# Fitting an antibody to the strands of a PepSY domain

Exposed β-strands pose a mixed chemical problem. Their backbone offers hydrogen bonds in fixed directions, while their side chains can place greasy, polar and charged groups close together. The site considered here, on a PepSY domain-containing protein from Chloroflexota, was of this kind: valines and an isoleucine lay among glutamines, glutamates and arginines. An antibody Fv had to accommodate them all.

Target sequence: MSPSETASQAAQAELARRLNVSAEQIQVVSIESVEWPDASLGCPQPGQMYIQVITPGYKVTLSAAGQRYEVHTDLKGRAVMCR

Starting Fv: VH: EVQLVESGGGLIQPGGSLRLSCVVSGFTFNIISLSWIRQAPGKGLEWVSVIYFSGTTYYADSVKGRFTISRDSSQNTLYLQMNSLRAEDTAVYYCAREYGGRIAWGQGTLVTVSS VL: DIQMTQSPSPLSASVGDRVTITCQASQDVSSFVNWYQQKPGKAPKLLIHDASTLAAGVPSRFSGSGSGTDFTFTISSLQPEDIATYYCQQSNSYPYTFGGGTKVEIK

The two are predicted to dock like this:
């Protein structure tokens, strides 16, 4: 599987878990390559320290029930949502 | 680079039907969500409909039941079937793709609904 | 549906003026607001996405800010080629909705 396919699947799984829905209820809108400034993947949490290494990944835009969600990934399928 | 070229606009009487086409090039058609957005003369922009890679569709309330969005992957073409046309449907219709919530626009095709 | 209320409309300004356009969403849209420029007879062109990020190739005199419900678009020094209508758009939820537009004219 390509890194973008891995990222898309990880993002859909993370959103599905967050919303308690099946992956079939989630639409992929876009997948964009991003170089995150650190290991937080653009979603730093207060009081946490992150390795300051540019981290290649993806910004995955998803739709569920017509609402937009944004999931940030690295190349290996780690997925985070800032909110 | 993705290019979007609309066609099929024209003059039609109220109650009539018209099918708009949009030829998509430069990307695989099936990966991109595709939309129709319209602009009445001298007015603002109104989102009309979207179709996703999955085939799932959404419509603005103003066109539900009258308009159908579809696509033909073999010809890389997006369609908008417009039935029961009304004067208020008069607009330039843009084919559009979405990326990250942003919109990339075609050049538009004019639909005029008038007696 | 999320209503996007844009002001002023229209706007007249002189070359070199700072131009400010605001957009207010009827509910929280996070930072999911884009700004487009449209010249007569042309399709809209993206200038700003996600409230404040400048699109590729867009001059730095254009900027945006805001989150939640209140958003601002600014041209720091109006140029003759900036005569156009400007639209905000929320991308938080379908249907995506646009502001009513601000036609910017040179005095």
């Amino acid at each position: 599987m390509s890194p973008s396919e891995t990222a898309s699947q990880a993002a859909q799984a993370e959103l599905a878990r967050r919303l308690n829905v099946s992956a079939e209820q989630i639409q992929v809108v876009s997948i964009e390559s991003v170089e995150w400034p650190d290991a937080s993947l653009g979603c730093p949490q207060p009081g946490q320290m992150y390795i300051q290494v540019i981290t290649p990944g993806y910004k995955v835009t998803l739709s569920a029930a017509g609402q937009r969600y944004e999931v940030h990934t690295d190349l290996k399928g780690r997925a985070v949502m800032c909110r | 680079e993705v290019q979007l070229v609309e066609s099929g606009g024209g003059l039609i009487q109220p109650g009539g039907s018209l099918r708009l086409s949009c030829v998509v090039s430069g990307f695989t058609f099936n990966i991109i969500s595709l939309s129709w957005i319209r602009q009445a003369p001298g007015k603002g922009l109104e989102w009309v409909s979207v179709i996703y890679f999955s085939g799932t569709t959404y419509y603005a309330d103003s066109v539900k039941g009258r308009f159908t969005i579809s696509r033909d992957s073999s010809q890389n073409t997006l369609y908008l079937q417009m039935n029961s046309l009304r004067a208020e449907d008069t607009a330039v219709y843009y084919c559009a793709r979405e990326y990250g919530g942003r919109i990339a626009w075609g050049q538009g095709t004019l639909v005029t609904v008038s007696s | 549906d999320i209503q996007m209320t844009q002001s002023p409309s229209p706007l007249s300004a002189s070359v070199g003026d700072r131009v400010t356009i605001t957009c207010q969403a009827s509910q929280d849209v996070s930072s999911f607001v884009n700004w487009y420029q449209q010249k007569p007879g042309k399709a809209p062109k993206l200038l700003i996405h996600d409230a404040s990020t400048l699109a590729a190739g867009v001059p730095s005199r254009f900027s945006g800010s805001g989150s939640g419900t209140d958003f601002t678009f600014t041209i720091s020094s109006l140029q003759p080629e900036d005569i156009a209508t400007y639209y905000c758009q929320q991308s938080n939820s379908y249907p995506y909705t646009f502001g009513g537009g601000t036609k910017v004219e040179i005095k």

Every structure and binding effect described here was computed, and none was measured. Antibody residues carry the prefix HC (heavy chain) or LC (light chain), and residues without a prefix belong to the target. Numbering runs sequentially along each chain and follows no antibody scheme.

In the starting model, the heavy chain lay mainly along the strand from Gln27 to Glu32, and the light chain gathered around Gly66 and Arg68. Each step made one replacement in the parent, meaning the best design up to that point, and was judged against it.

## Step 1: HC Glu98Phe

HC Glu98, in CDR-H3, rested against Val29 and was replaced with phenylalanine. The variant ranked worse, and the parent was kept.

No reliable binding arrangement emerged, so the new contacts could not be read. A hydrophobic ring might seem a natural partner for valine, but it may have been too bulky and rigid for this space.

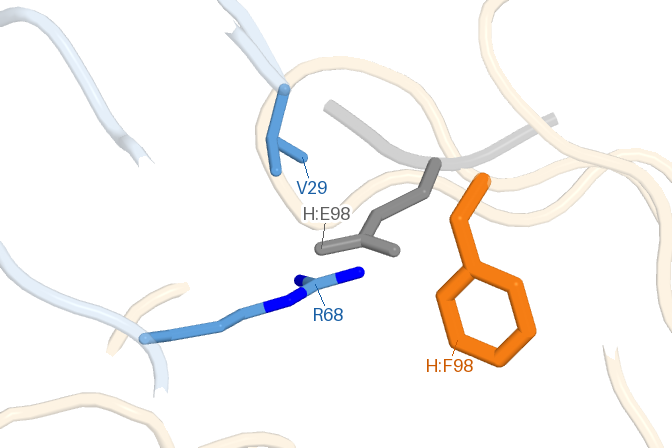
HC Glu98Phe is shown beside Val29 and Arg68, with the old side chain in gray, the new one in orange and target residues in blue. These views use one predicted model apiece and draw its polar contacts as dashes; the text goes by what most predictions agree on, which may be fewer bonds.

## Step 2: LC Phe32Ile

In CDR-L1, LC Phe32 lay against Arg68. Exchanging it for isoleucine gave a predicted loss.

The complex could not be modelled with confidence. Isoleucine preserved hydrophobicity but lacked the flat aromatic face that suits an arginine side chain, which may explain the result.

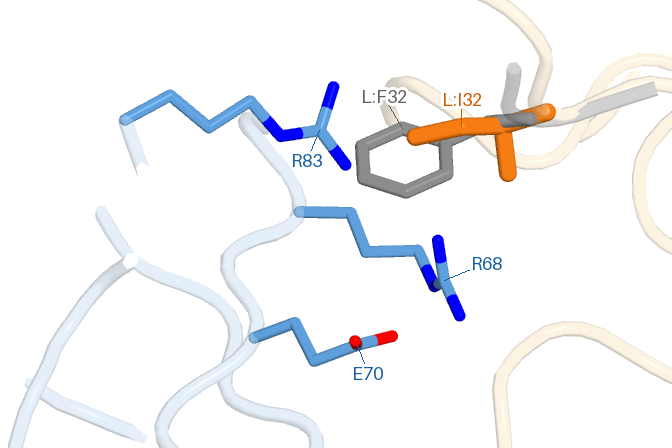
LC Phe32Ile is drawn with Arg68, Glu70 and Arg83.

## Step 3: HC Gly100Leu

HC Gly100, in CDR-H3, used its backbone to hydrogen-bond with Ser30 and Arg68. With leucine in its place, predicted binding was weaker.

The antibody's placement became uncertain. Glycine lets a loop approach closely and bend in ways other residues resist, and leucine probably interfered with one or both.

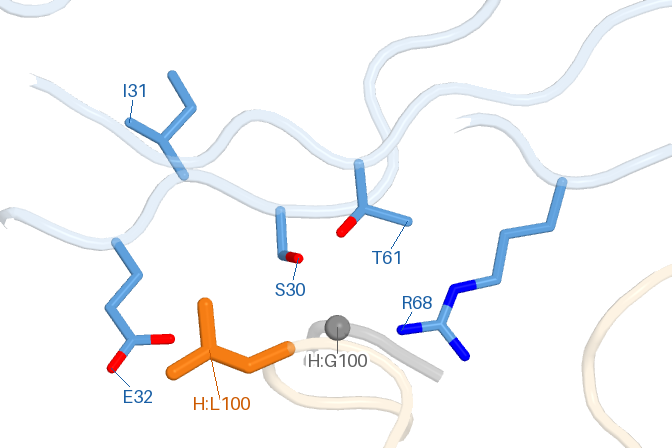
HC Gly100Leu appears among Ser30, Ile31, Glu32, Thr61 and Arg68.

## Step 4: LC Phe32Val

LC Phe32, still the neighbour of Arg68, was next changed to valine. This was predicted to be damaging.

As with isoleucine, there was no trustworthy model of the complex. Both branched aliphatic residues had fallen short, suggesting that hydrophobicity alone could not substitute for the ring.

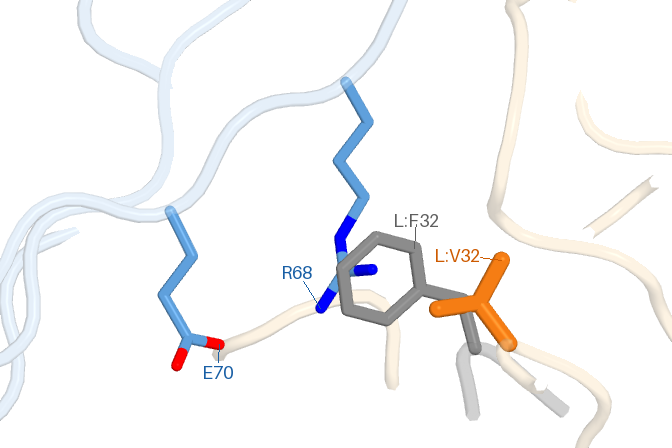
LC Phe32Val is shown with Arg68 and Glu70.

## Step 5: HC Ser33Ala

HC Ser33, in CDR-H1, only grazed Val29. Replacing it with alanine removed its hydroxyl. The predicted gain was large, and this variant became the parent.

The alanine made no persistent contact with the target, but the surrounding bonds shifted. HC Gly100 gained a backbone-to-backbone hydrogen bond with Val29, and Gln27 exchanged its hydrogen bond with HC Ser54 for one with HC Tyr58. Removing a polar group near the valine may have let the heavy-chain loops settle more favorably against the strand.

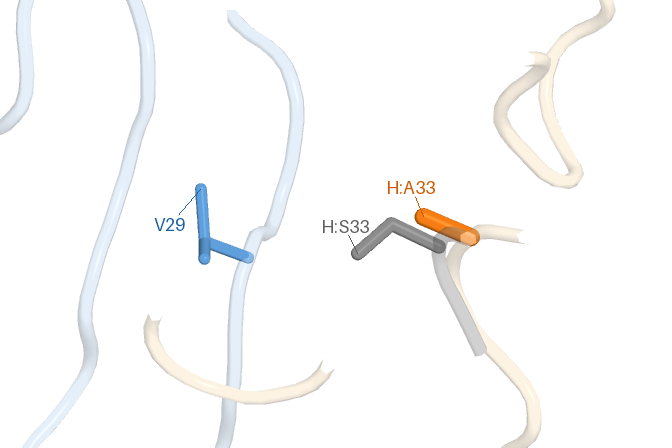
HC Ser33Ala is drawn next to Val29.

## Step 6: HC Tyr99Gly

In the new parent, HC Tyr99 of CDR-H3 leaned on Ser30 and hydrogen-bonded to the Ile31 backbone. Its replacement with glycine ranked far worse.

The glycine merely brushed Ser30 and Glu32. The bonds from HC Gly100 to Val29 and from HC Tyr58 to Gln27 disappeared, and the earlier ones from HC Gly100 to Ser30 and from HC Ser54 to Gln27 returned. The tyrosine probably both gripped the strand and steadied its own loop.

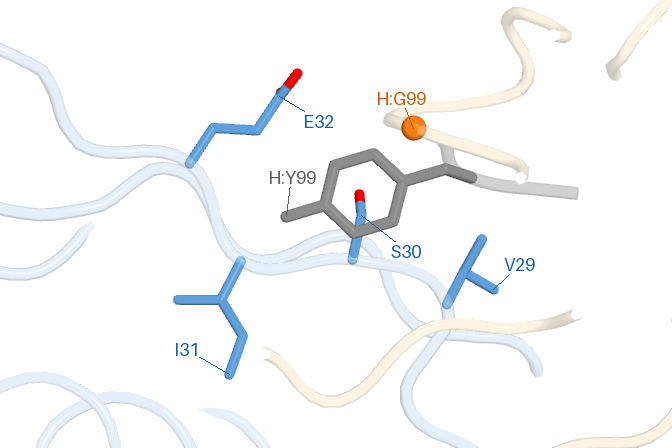
HC Tyr99Gly is shown along Val29, Ser30, Ile31 and Glu32.

## Step 7: HC Gly100Thr

Threonine was placed at HC Gly100, whose backbone now bonded to Val29 and Arg68. The predicted effect was strongly negative.

No dependable bound structure was obtained. Threonine is smaller and more polar than leucine, but its branch next to the backbone likely still crowded or constrained the loop.

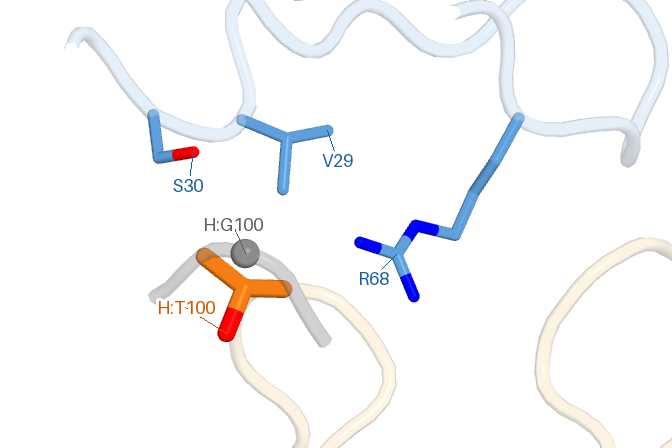
HC Gly100Thr appears with Val29, Ser30 and Arg68.

## Step 8: HC Gly101Asn

The adjacent HC Gly101, which made only glancing contact with Val29 and Arg68, was changed to asparagine. Predicted binding was weaker than the parent's.

The asparagine skimmed Thr61 and Arg68. Arg68 lost its hydrogen bond to HC Gly100 and its salt bridge to LC Asp50, gaining a hydrogen bond to HC Tyr52 and a salt bridge to HC Glu98. Gln27 switched from HC Tyr58 to HC Thr56. The added side chain apparently pushed the interface into a less favorable arrangement.

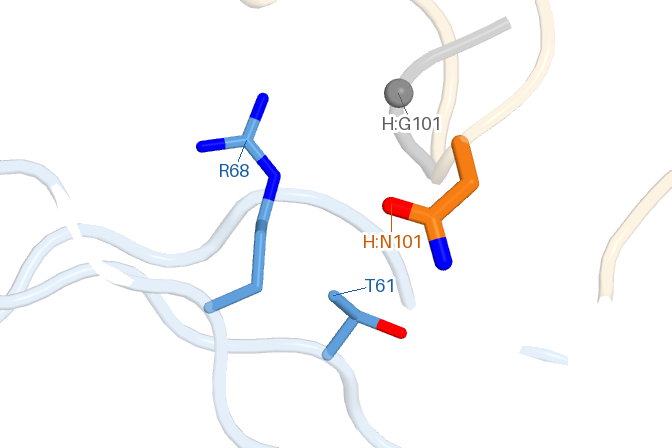
HC Gly101Asn is drawn with Thr61 and Arg68.

## Step 9: LC Phe32Asp

Replacing LC Phe32 with aspartate put a negative charge where the ring had met Arg68. The result was a predicted loss.

The aspartate stayed against Arg68 and formed a salt bridge with it. That pairing seemingly did not repay the loss of aromatic surface, perhaps because Arg68 already had an acidic partner in LC Asp50.

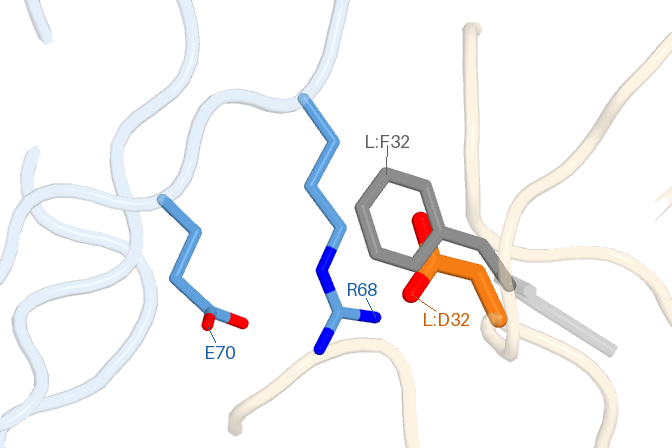
LC Phe32Asp is shown near Arg68 and Glu70.

## Step 10: HC Gly100Ala

Alanine added just a methyl group to HC Gly100, the backbone partner of Val29 and Arg68. This was predicted to be highly damaging.

The bond to Arg68 survived, but the one to Val29 was lost, as was the bond between HC Tyr58 and Gln27. Together with leucine and threonine, alanine suggested that this position needed glycine's minimal size or its backbone freedom.

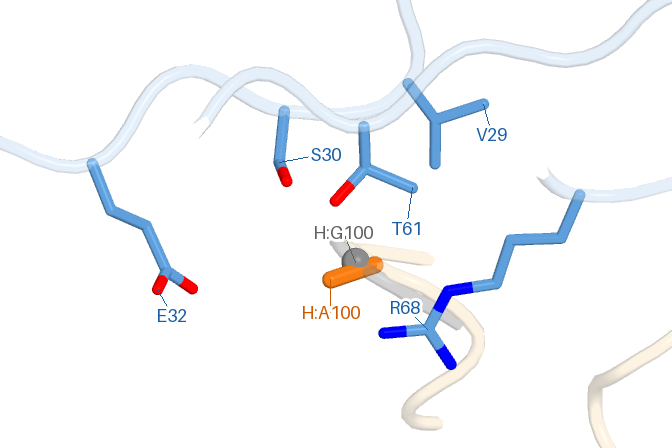
HC Gly100Ala appears among Val29, Ser30, Glu32, Thr61 and Arg68.

## Step 11: HC Phe53Ile

HC Phe53, in CDR-H2, had no lasting contact with the target and was replaced with isoleucine. The variant ranked better and became the parent, retaining HC Ala33.

The isoleucine did not engage the target either, and the contacts offered no explanation for the improvement.

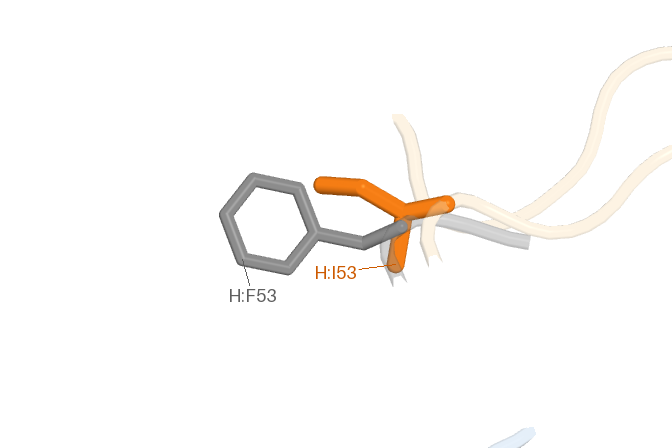
HC Phe53Ile is shown with no target residue close enough to draw.

## Step 12: HC Ser54Tyr

Next along CDR-H2, HC Ser54 lightly touched Gln27. Substituting tyrosine had a negative predicted effect.

The ring found no steady partner on the target, and elsewhere LC Ser30 lost a hydrogen bond to Arg83. The extra bulk appeared to add no useful contact, although the link to that light-chain change was unclear.

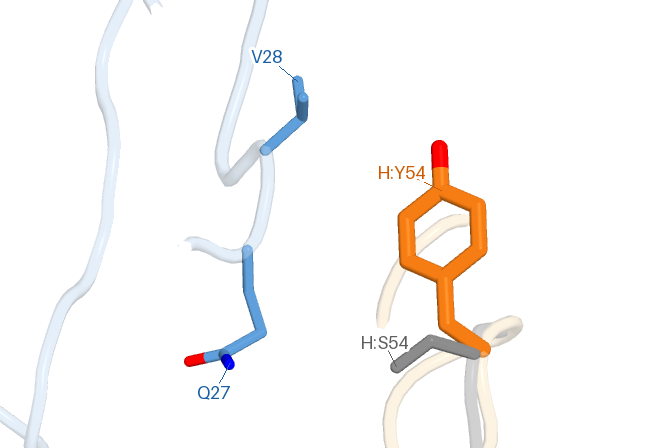
HC Ser54Tyr is drawn beside Gln27 and Val28.

## Step 13: LC Phe32Trp

In the current parent, LC Phe32 lay against Arg68 and Glu70. With tryptophan there, predicted binding was stronger, and the replacement was carried forward with HC Ala33 and HC Ile53.

The indole rested on Arg68 and Tyr69. HC Ile32 took over contact with Val29 from HC Tyr52, and the bond from LC Ser30 to Arg83 was lost. A broader aromatic face probably covered the arginine better and favored a cation–π interaction, consistent with the poorer showing of isoleucine, valine and aspartate.

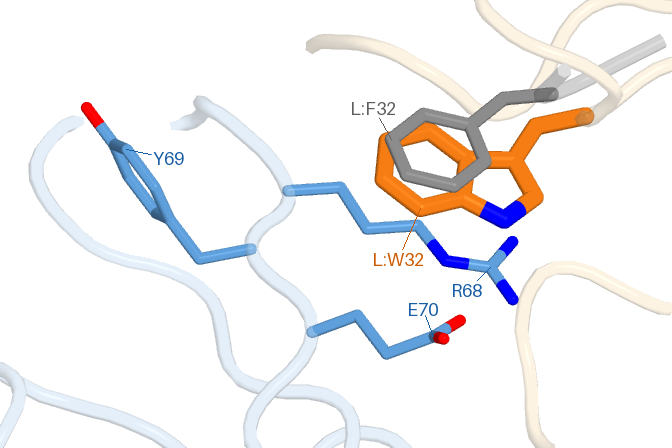
LC Phe32Trp is shown with Arg68, Tyr69 and Glu70.

## Step 14: HC Thr28Ser

HC Thr28, in CDR-H1, made no regular contact with the target and was trimmed to serine. The replacement was predicted to be tolerated, ranking about level with the parent, which was kept.

The serine also stayed clear of the target. HC Ile32 lost its contact with Val29, apparently at little cost.

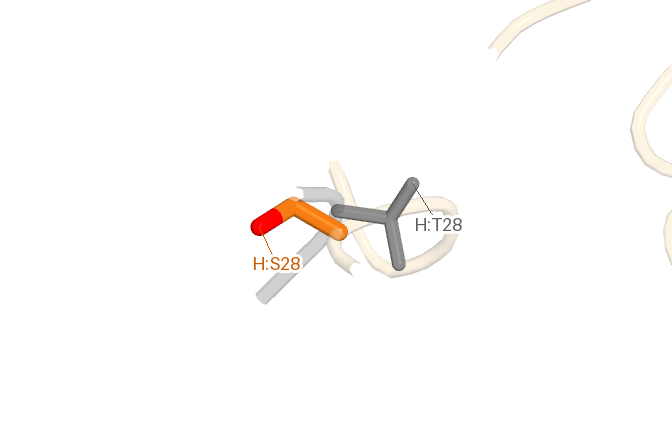
HC Thr28Ser appears with no target residue near enough to be included.

## Step 15: LC Ser91Asp

LC Ser91, in CDR-L3, hydrogen-bonded to Arg68 and was replaced with aspartate. The variant ranked worse.

A salt bridge took the place of the hydrogen bond, while Gln27 moved from HC Tyr58 back to HC Ser54. A carboxylate is costly to strip of water, and with LC Asp50 already serving Arg68, the added charge may not have covered that cost.

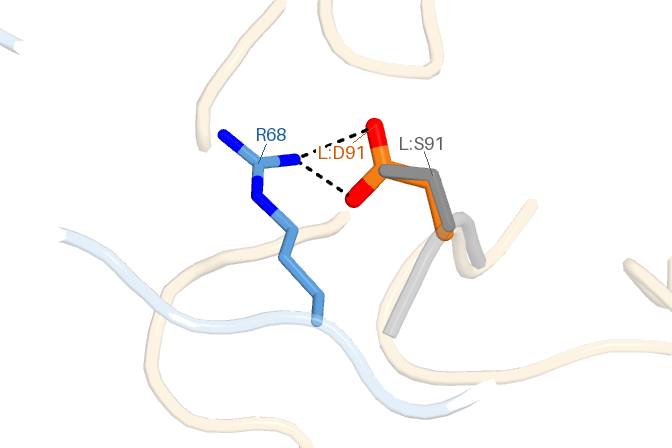
LC Ser91Asp is drawn with Arg68.

## Step 16: LC Asn92Asp

LC Asn92 formed a backbone-to-backbone hydrogen bond with Arg68. Changing it to aspartate, similar in shape but charged, brought a large predicted loss.

The bond to Arg68 remained, and the aspartate added hydrogen bonding to Gln67 through both backbone and side chain. These contacts did not explain the decline, though more negative charge around an already paired arginine may have been unfavorable.

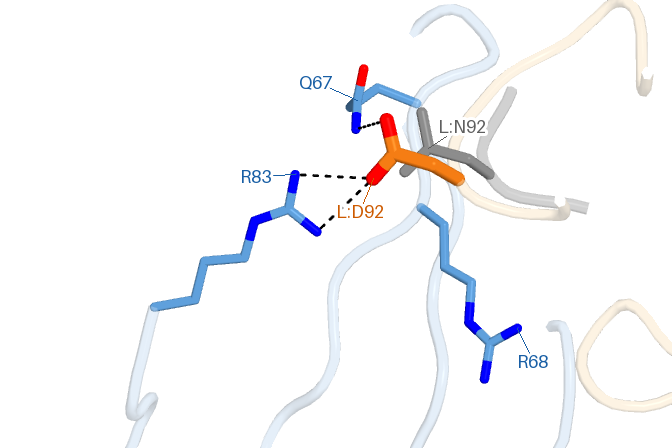
LC Asn92Asp is shown with Gln67, Arg68 and Arg83.

## The resulting design

The best design was the variant from step 13, combining HC Ser33Ala, HC Phe53Ile and LC Phe32Trp. It ranked far better than the start, and its interface was modelled with confidence.

Final Fv: VH: EVQLVESGGGLIQPGGSLRLSCVVSGFTFNIIALSWIRQAPGKGLEWVSVIYISGTTYYADSVKGRFTISRDSSQNTLYLQMNSLRAEDTAVYYCAREYGGRIAWGQGTLVTVSS VL: DIQMTQSPSPLSASVGDRVTITCQASQDVSSWVNWYQQKPGKAPKLLIHDASTLAAGVPSRFSGSGSGTDFTFTISSLQPEDIATYYCQQSNSYPYTFGGGTKVEIK

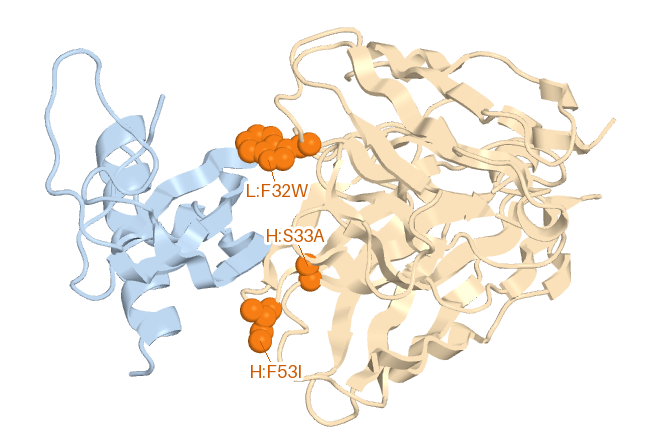
The final complex is shown with the target in pale blue, the antibody in pale orange and side chains that differ from the start as orange spheres.

## What this target wants from a binder

Along the Gln27–Glu32 strand, the predictions favored a close backbone fit. HC Gly100 bonded to Val29 and Arg68, with HC Tyr99 holding Ser30 and Ile31 on one side and a small HC Gly101 on the other. HC Tyr58 bonded to Gln27 and reached the Ala65–Gly66 loop, while HC Arg102 paired with Glu32. Alanine was preferred to serine at HC 33, and isoleucine to phenylalanine at HC 53, although neither held the target directly.

Around Arg68, they favored a broad aromatic side chain at LC 32, the existing salt bridge from LC Asp50, and neutral residues at LC 91 and LC 92. Backbone bonds from LC Asn92 to Arg68 and from LC Tyr94 to Gly66 completed this patch.

The predictions argued against adding side chains to the CDR-H3 glycines, removing the rings at HC 99 or LC 32, introducing bulky aromatics at HC 54 or HC 98, and placing more acids around Arg68, even when these formed new salt bridges or hydrogen bonds.